The site on this target, a nuclear transport factor 2 family protein, posed an awkward chemical problem. It consisted largely of strands and the start of a helix, where exposed backbone groups lay among hydrophobic and charged side chains. A binder had to cover the greasy parts without stranding the polar ones.

Target sequence: MPQTITQTVTDYVHAMAYADEGLMRDVFDPRASIVGTFEGEIEWLSLEDFVDQMRKSERGLPDHDPAFEIMGIDKEGDSASVKLTTRFDGMDFYEYLSLLERDGSWSIVHKLYHIKP

Starting nanobody (VHH) sequence: QVQLQESGGGLVQPGGSLRLSCAASGSISDDNTVGWYRQAPGKQREPVAISFPSDGTEYAEPVKGRFTISRDNAQNKVYLQMNSLKPEDTAVYYCWLFDSEEDENSWGQGTQVTVSS

Modelled complex:
């Protein structure tokens, strides 16, 4: 099934919440980067580094659907930008996703995150 | 800041139709992304239909072919035509607008749609 922008974002959030490595690789381009500041230092991860970090996390399964909200979507042709808020591991985030359409489906090529105070 | 107000919800039998309207207090421009979300009891709000500035729409898979989003920018209105309604479409439906220039979104207060025998 071709993946829409909103479905790709929803699947990303679920992959993160449930630590689903396969789904995470499905929604990201393999060349994607994940960037943000964590504990005062810049993280700059490849997709495989990000998936590896997610695998090594010992978080429990969520009791209910993960919380997120799409704050805005800009789309022009085969390019899109999505701003969302998410909640993982007791932390709240602003996340900025860049997406490209390839073969009728949208994939995330870059994630920039900011941990809310 | 744009204020949004939905109307057109109600009780309808399975197989029926409803048309939701969303009136905006300010201008809706060709550059705004607009949409409809819904929230069923005990679930998170989910996107239903999104209309992008440049000639494009997205529909959630469960509503494809049954729901149609449209907009009338001259009258500052957004519509959702809902056909072939099913009990699983029961939810509060929210109008949504994203103003990328101001980096702001707006939500309506919601209108209840109930599909029941």
């Amino acid at each position: 099934m071709p993946q829409t922008i909103t479905q790709t974002v929803t699947d990303y959030v679920h992959a993160m919440a449930y630590a689903d490595e396969g789904l995470m690789r499905d929604v990201f381009d393999p060349r994607a980067s994940i960037v943000g500041t964590f504990e005062g230092e810049i993280e700059w991860l490849s997709l495989e580094d990000f998936v590896d970090q997610m695998r090594k996390s010992e978080r429990g399964l969520p009791d209910h659907d993960p919380a997120f909200e799409i704050m805005g979507i800009d789309k022009e042709g085969d390019s899109a930008s999505v701003k969302l808020t998410t909640r993982f591991d007791g932390m709240d985030f602003y996340e900025y996703l860049s997406l490209l359409e390839r073969d009728g489906s949208w994939s995330i090529v870059h994630k920039l995150y900011h941990i809310k105070p | 800041q744009v204020q949004l107000q939905e109307s057109g919800g109600g009780l309808v039998q399975p197989g029926g139709s409803l048309r939701l309207s969303c009136a905006a207090s300010g201008s809706i421009s060709d550059d705004n992304t607009v949409g409809w979300y819904r929230q069923a009891p005990g679930k998170q709000r989910e996107p239903v239909a999104i209309s992008f500035p440049s000639d494009g729409t997205e529909y959630a898979e469960p509503v494809k072919g049954r729901f149609t989003i449209s907009r009338d920018n001259a009258q500052n209105k957004v519509y959702l035509q809902m056909n072939s309604l099913k009990p699983e479409d029961t939810a509060v439906y929210y109008c949504w607008l994203f103003d990328s220039e101001e980096d702001e979104n707006s939500w309506g207060q919601g209108t209840q749609v109930t599909v029941s025998s």

Structures and binding changes were computed, with designs judged by a prediction model's score for the interface and not by experiment. Each candidate was compared with its parent, the best design up to that point. All changes were in the nanobody, and numbering runs sequentially along each chain, not by an antibody scheme.

## Candidate 1: Thr33 and Phe98

The changes were Thr33→Leu in CDR1 and Phe98→Ile in CDR3. Thr33 had hydrogen-bonded to the backbone of target Ile73, and Phe98 had covered target Met71, Gly72 and Ile73. The candidate was a poorer predicted binder. Leu33 lay against target Gly72 and Ile73 but could not hydrogen-bond, while Ile98 reached only Met71. Either loss could have mattered.

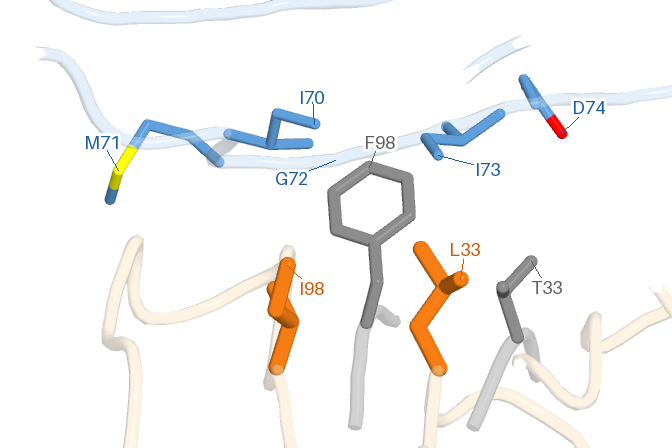
Phe98→Ile and Thr33→Leu near target Ile70 to Asp74, with old side chains gray, new ones orange and target residues blue. The close-ups each come from a single predicted structure, whose polar contacts are dashed; the text goes by what most predictions agree on, which may be fewer bonds.

## Candidate 2: Ile50 and Phe98

Ile50→Thr altered a CDR2 residue that grazed target Thr6, and Phe98→Trp enlarged the ring over target Met71 to Ile73. By the score, this pair was inferior. No reliable pose emerged, so contacts could not show which change was responsible.

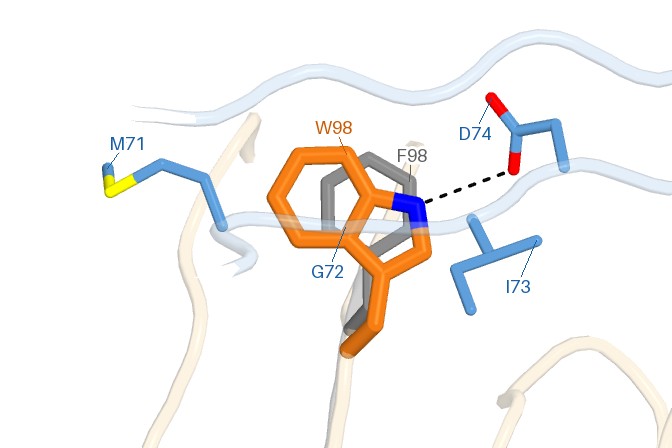
Phe98→Trp beside target Met71 to Asp74.

## Candidate 3: Phe52 and Ser54

Phe52→Tyr and Ser54→Asp both fell in CDR2. Phe52 had rested on target Ile5, Ile73 and Lys75, while Ser54 only brushed target Lys75 and Glu76. The result was a better predicted binder and became the parent.

Tyr52 kept the contacts with target Ile73 and Lys75. Asp54 formed a salt bridge with target Lys75 and a hydrogen bond to the Gly77 backbone. A short carboxylate serving both partners plausibly explained the gain, though it was not tested alone.

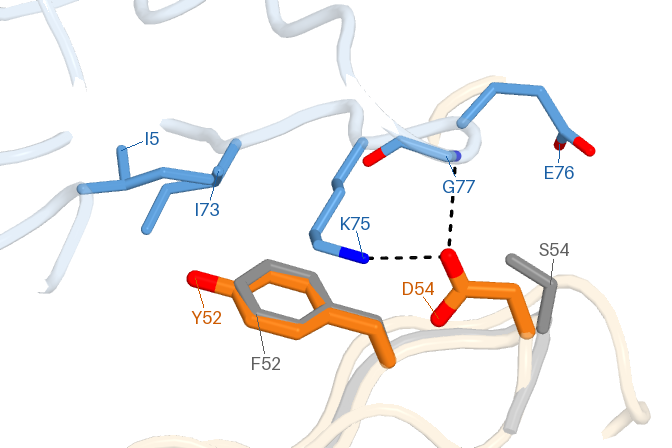
Phe52→Tyr and Ser54→Asp among target Ile5, Ile73 and Lys75 to Gly77.

## Candidate 4: Asp54 and Asp103

Asp54→Tyr and, in CDR3, Asp103→Glu replaced the partners of target Lys75 and Lys83, respectively. This candidate was far inferior by the score. Tyr54 merely skimmed target Glu76, and Glu103 made no lasting contact. Losing both salt bridges probably hurt, and keeping the charge at 103 had not sufficed to keep its bridge.

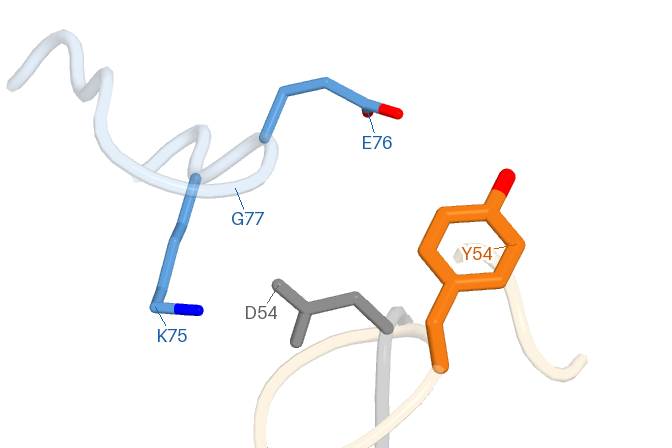
Asp54→Tyr near target Lys75, Glu76 and Gly77.

## Candidate 5: Tyr52 and Asp54

Tyr52→Arg replaced the ring on target Ile73 and Lys75, and Asp54→Gln neutralized that lysine's partner. A much poorer predicted binder resulted, with no dependable pose. Adding positive charge near a lysine while removing negative charge may have been unfavorable.

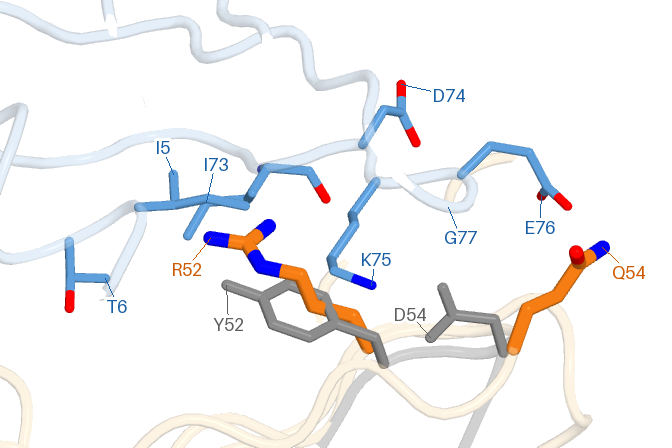
Tyr52→Arg and Asp54→Gln, overlaid on the parent's pose, near target Ile5, Ile73 and Lys75.

## Candidate 6: Pro53 and Ser100

Pro53→Ala changed a CDR2 residue with no persistent target contact, and Ser100→Pro a CDR3 residue hydrogen-bonded to target Asp74. The candidate was superior by the score, and both changes were carried forward.

Ala53 lightly touched target Lys75, Pro100 leaned on target Asp74, and nanobody Asp54 gained contact with target Glu76. Proline restricts the backbone, so freeing one loop and stiffening another may have improved the fit. The contacts alone did not settle it.

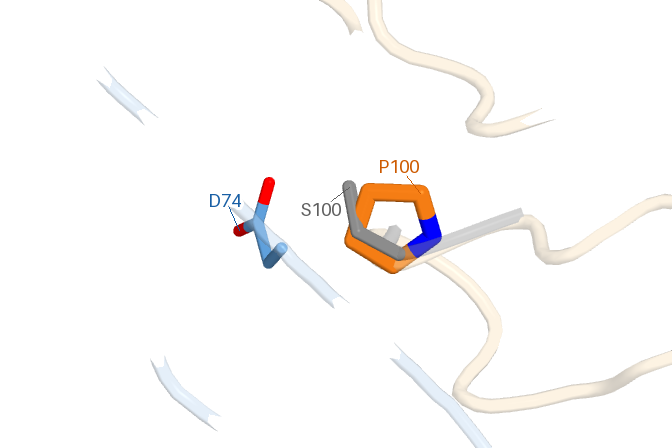
Ser100→Pro beside target Asp74.

## Candidate 7: Glu58 and Phe98

Glu58→Ile came with Phe98→Tyr. In CDR2, Glu58 had touched target Thr4 and Thr6 and hydrogen-bonded to the Ile5 and Thr6 backbone and the Thr6 side chain. Phe98 had covered target Gly72 and Ile73. The pair made a far poorer predicted binder, whose placement was uncertain. Backbone NH groups at the start of a helix welcome a carboxylate, and isoleucine probably left them unsatisfied.

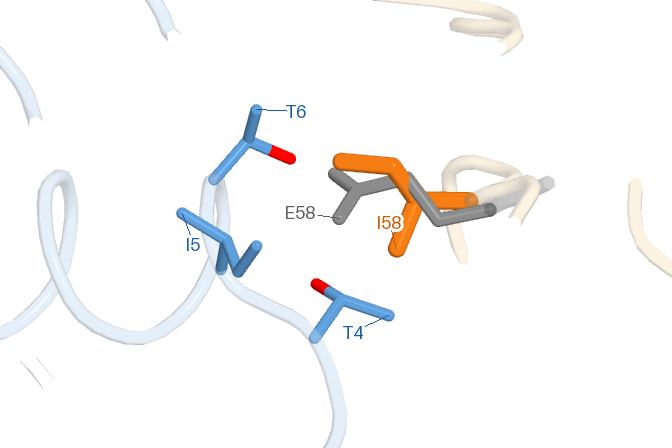
Glu58→Ile, overlaid on the parent's pose, at target Thr4 to Thr6.

## Candidate 8: Tyr52 and Asp54

Tyr52→Phe and Asp54→Ser restored two starting residues. In this parent, Tyr52 touched target Ile5, Ile73 and Lys75, and Asp54 bonded to target Lys75 and Gly77. The score rated the candidate far inferior. Phe52 kept the same partners, whereas Ser54 hydrogen-bonded to the target Lys75 backbone but lost the salt bridge and the Gly77 bond. That pointed to the missing carboxylate.

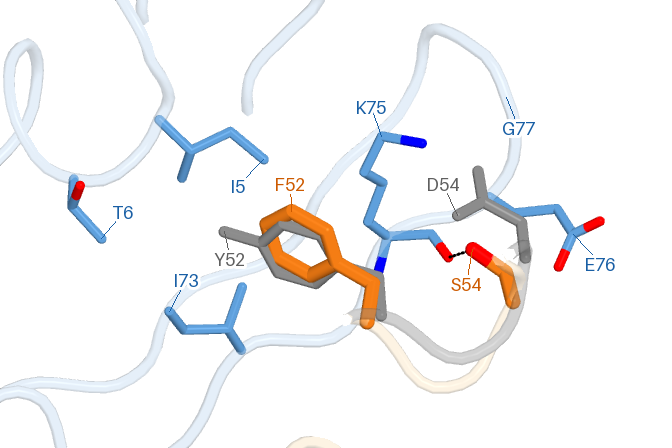
Tyr52→Phe and Asp54→Ser near target Ile5, Ile73 and Lys75 to Gly77.

## Candidate 9: Phe98 and Asn105

Phe98→Gly removed the ring on target Gly72 and Ile73, while Asn105→Val replaced a CDR3 residue bonded to the target Met71 backbone. This was a much poorer predicted binder. Gly98 scarcely reached target Met71, and Val105 pressed on target Glu69 and Met71. A new backbone hydrogen bond between nanobody Asp99 and target Met71 apparently could not offset the losses.

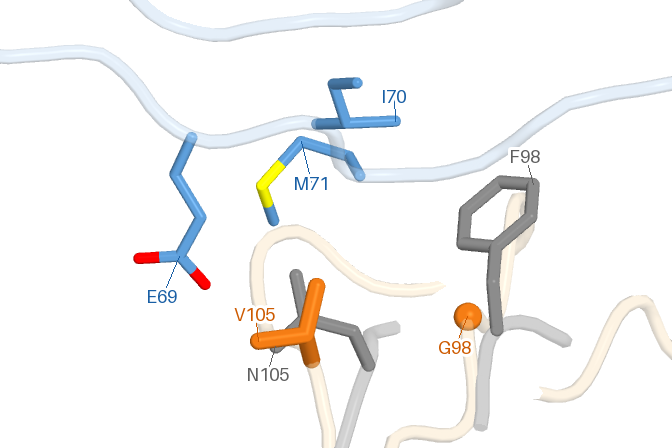
Asn105→Val and Phe98→Gly near target Glu69 to Met71, with the parent overlaid on the candidate's pose.

## Candidate 10: Glu58 and Asn105

Glu58→Tyr and Asn105→Trp put aromatics in place of residues bonded to the target backbone, at Ile5 and Thr6 and at Met71, respectively. The candidate proved far inferior by the score and could not be placed reliably. Bulky rings probably suited these polar contacts poorly.

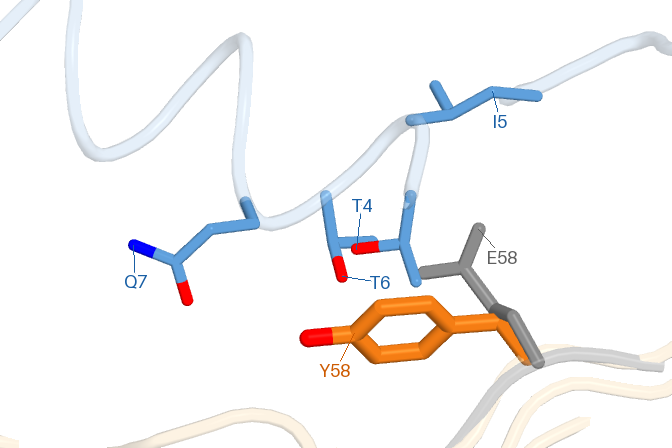
Glu58→Tyr, overlaid on the parent's pose, beside target Thr4 to Gln7.

## Candidate 11: Thr33 and Asn105

Thr33→Ile and Asn105→Gly replaced the residues hydrogen-bonded to the backbone of target Ile73 and Met71. The outcome was a far poorer predicted binder without a trustworthy pose. Neither replacement had a polar side chain, which likely left the target strand short of partners.

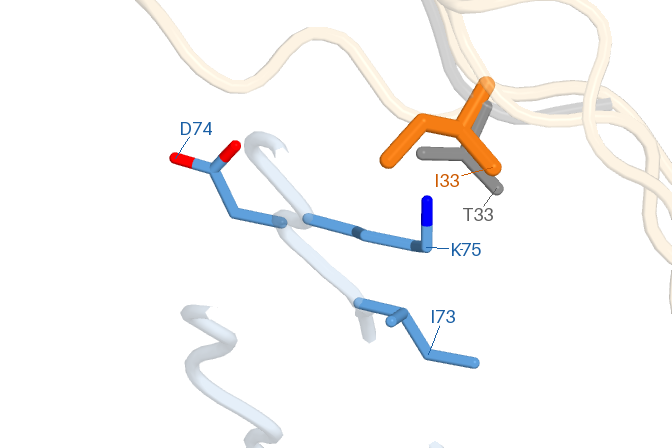
Thr33→Ile near target Ile73 to Lys75.

## Candidate 12: Tyr59 and Phe98

Tyr59→Gln altered a CDR2 residue that brushed target Thr4, and Phe98→Gln replaced the ring on target Gly72 and Ile73. By the score, the candidate was greatly inferior. Gln59 remained peripheral. Gln98 touched target Gly72 and hydrogen-bonded to target Asp74 and the Ile73 backbone, suggesting that polar bonds might not substitute for a broad ring here.

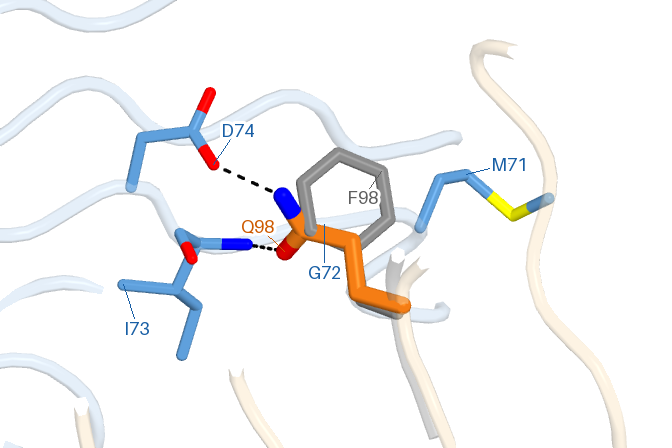
Phe98→Gln beside target Met71 to Asp74.

## Candidate 13: Tyr52 and Phe98

Tyr52→Phe trimmed the ring against target Ile5, Ile73 and Lys75, and Phe98→Trp enlarged the one against target Gly72 and Ile73. This better predicted binder became the parent.

Phe52 kept its partners. Trp98 spanned target Met71 to Ile73 and hydrogen-bonded to target Asp74, although nanobody Glu58 lost its bond to the target Thr6 side chain. An indole offers both a flat surface and an NH donor, which probably suited this patch. Both changes had appeared in inferior candidates, so their companions or background evidently mattered.

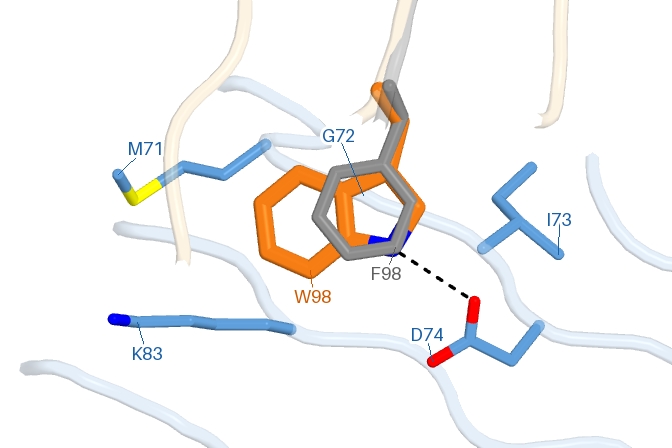
Phe98→Trp near target Met71 to Asp74 and Lys83.

## Candidate 14: Asp54 and Glu58

Asp54→Asn and Glu58→Phe removed the carboxylates bonded, respectively, to target Lys75 and Gly77 and to the target Ile5 and Thr6 backbone. A far poorer predicted binder followed, with no settled pose. Asparagine resembles aspartate but cannot form a salt bridge, and phenylalanine cannot cap a helix, so both may have contributed.

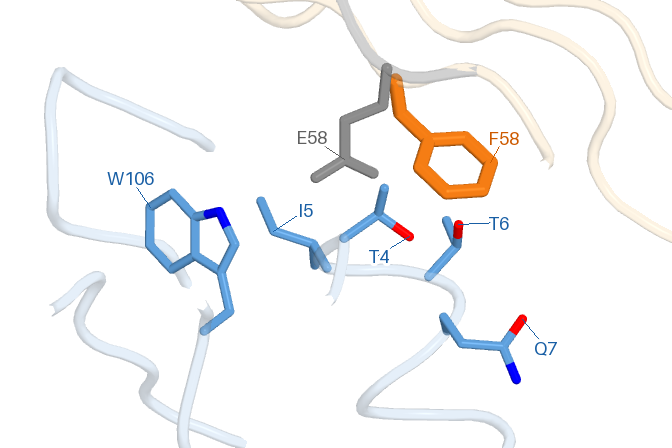
Glu58→Phe, overlaid on the parent's pose, near target Thr4 to Gln7 and Trp106.

## Candidate 15: Tyr59 and Pro100

Tyr59→Val and Pro100→Ile changed residues that now only grazed target Thr4 and Asp74, respectively. The candidate was far inferior by the score. Val59 stayed marginal and Ile100 rested on target Asp74, but nanobody Trp98 lost its Asp74 hydrogen bond and Met71 contact. Proline may have been positioning the tryptophan.

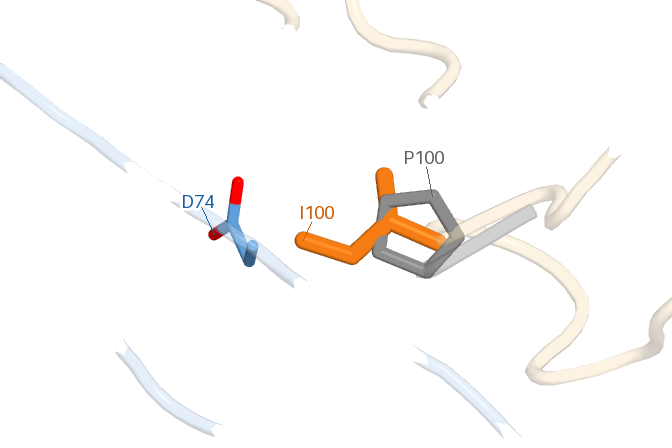
Pro100→Ile beside target Asp74.

## Candidate 16: Glu58 and Asp103

Glu58→Phe replaced the acid bonded to the target Ile5 and Thr6 backbone, and Asp103→Gln the acid paired with target Lys83. Together they gave a much poorer predicted binder and no reliable pose, plausibly because two separate polar anchors were removed.

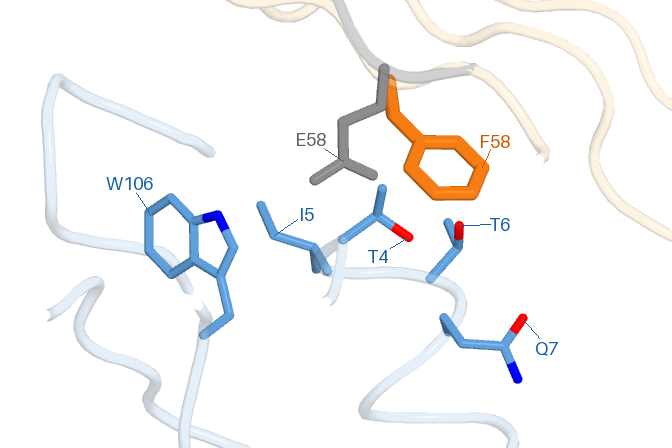
Glu58→Phe, overlaid on the parent's pose, beside target Thr4 to Gln7 and Trp106.

## Candidate 17: Gly56 and Asn105

Gly56→Glu changed a CDR2 residue that skimmed target Lys75, and Asn105→Ile replaced the partner of the target Met71 backbone. The score found this candidate far inferior. Glu56 added a salt bridge to target Lys75, but Ile105 touched Met71 without hydrogen-bonding, and nanobody Trp98 lost its bond to target Asp74. The extra ion pair seemingly could not repay those losses.

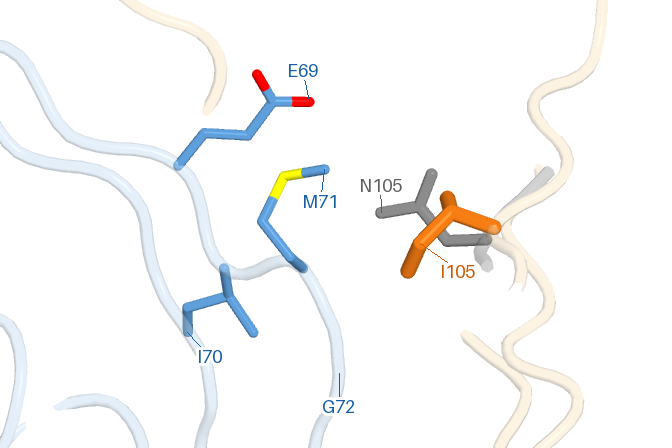
Asn105→Ile near target Glu69 to Gly72.

## Candidate 18: Ile50 and Glu58

Ile50→Met altered a light contact with target Thr6, and Glu58→Ser shortened the residue bonded to the target Ile5 and Thr6 backbone. This was a far poorer predicted binder, with an unresolved pose. Serine, though polar, probably lacked glutamate's reach and charge.

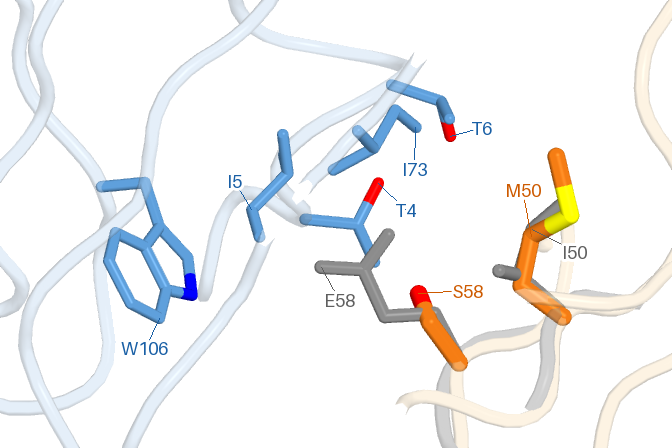
Glu58→Ser and Ile50→Met, overlaid on the parent's pose, near target Thr4 to Thr6, Ile73 and Trp106.

## Candidate 19: Thr33 and Trp98

Thr33→Arg replaced the partner of the target Ile73 backbone, and Trp98→Tyr the indole that covered target Met71 to Ile73 and bonded to Asp74. The pair was far inferior by the score and yielded no credible pose. Arginine may have been too long, or tyrosine an inadequate stand-in for the indole.

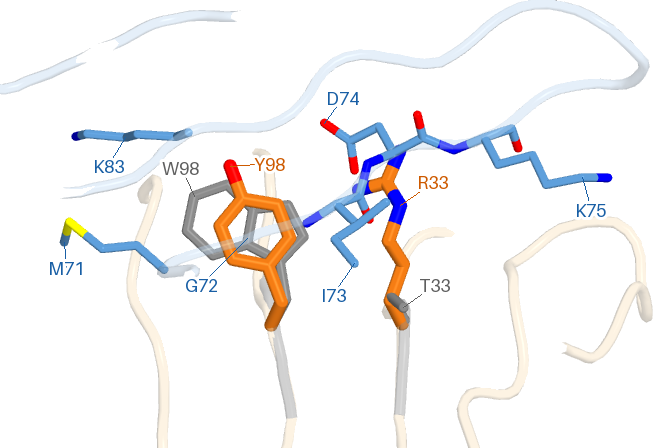
Trp98→Tyr and Thr33→Arg, overlaid on the parent's pose, near target Met71 to Lys75 and Lys83.

## What the predictions favored

Candidate 13 was the best overall, a far better predicted binder than the starting nanobody, with a confidently modelled interface. It carried Pro53→Ala, Ser54→Asp, Phe98→Trp and Ser100→Pro, with position 52 back at phenylalanine.

Final sequence: QVQLQESGGGLVQPGGSLRLSCAASGSISDDNTVGWYRQAPGKQREPVAISFADDGTEYAEPVKGRFTISRDNAQNKVYLQMNSLKPEDTAVYYCWLWDPEEDENSWGQGTQVTVSS

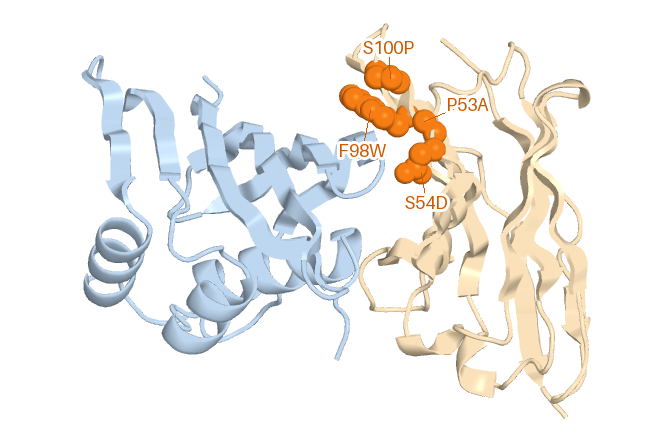
The final complex, with the target pale blue, the nanobody pale orange and side chains that differ from the start as orange spheres.

Because changes came in pairs, individual roles remained inferences. The predictions favored aromatic cover at two nanobody positions: Phe or Tyr at 52 against target Ile5, Ile73 and Lys75, and Trp at 98 across target Met71 to Asp74, perhaps steadied by Pro100. Around these they favored three carboxylates: Asp54 for target Lys75 and Gly77, Asp103 for target Lys83, and Glu58 for the backbone at the start of the target helix. Small polar side chains, nanobody Thr33 and Asn105, met the backbone of target Ile73 and Met71.

The changes to avoid, by these predictions, were neutralizing those acids, lengthening Asp103, removing the ring at 52 or 98, and trading backbone hydrogen bonds for hydrophobic bulk.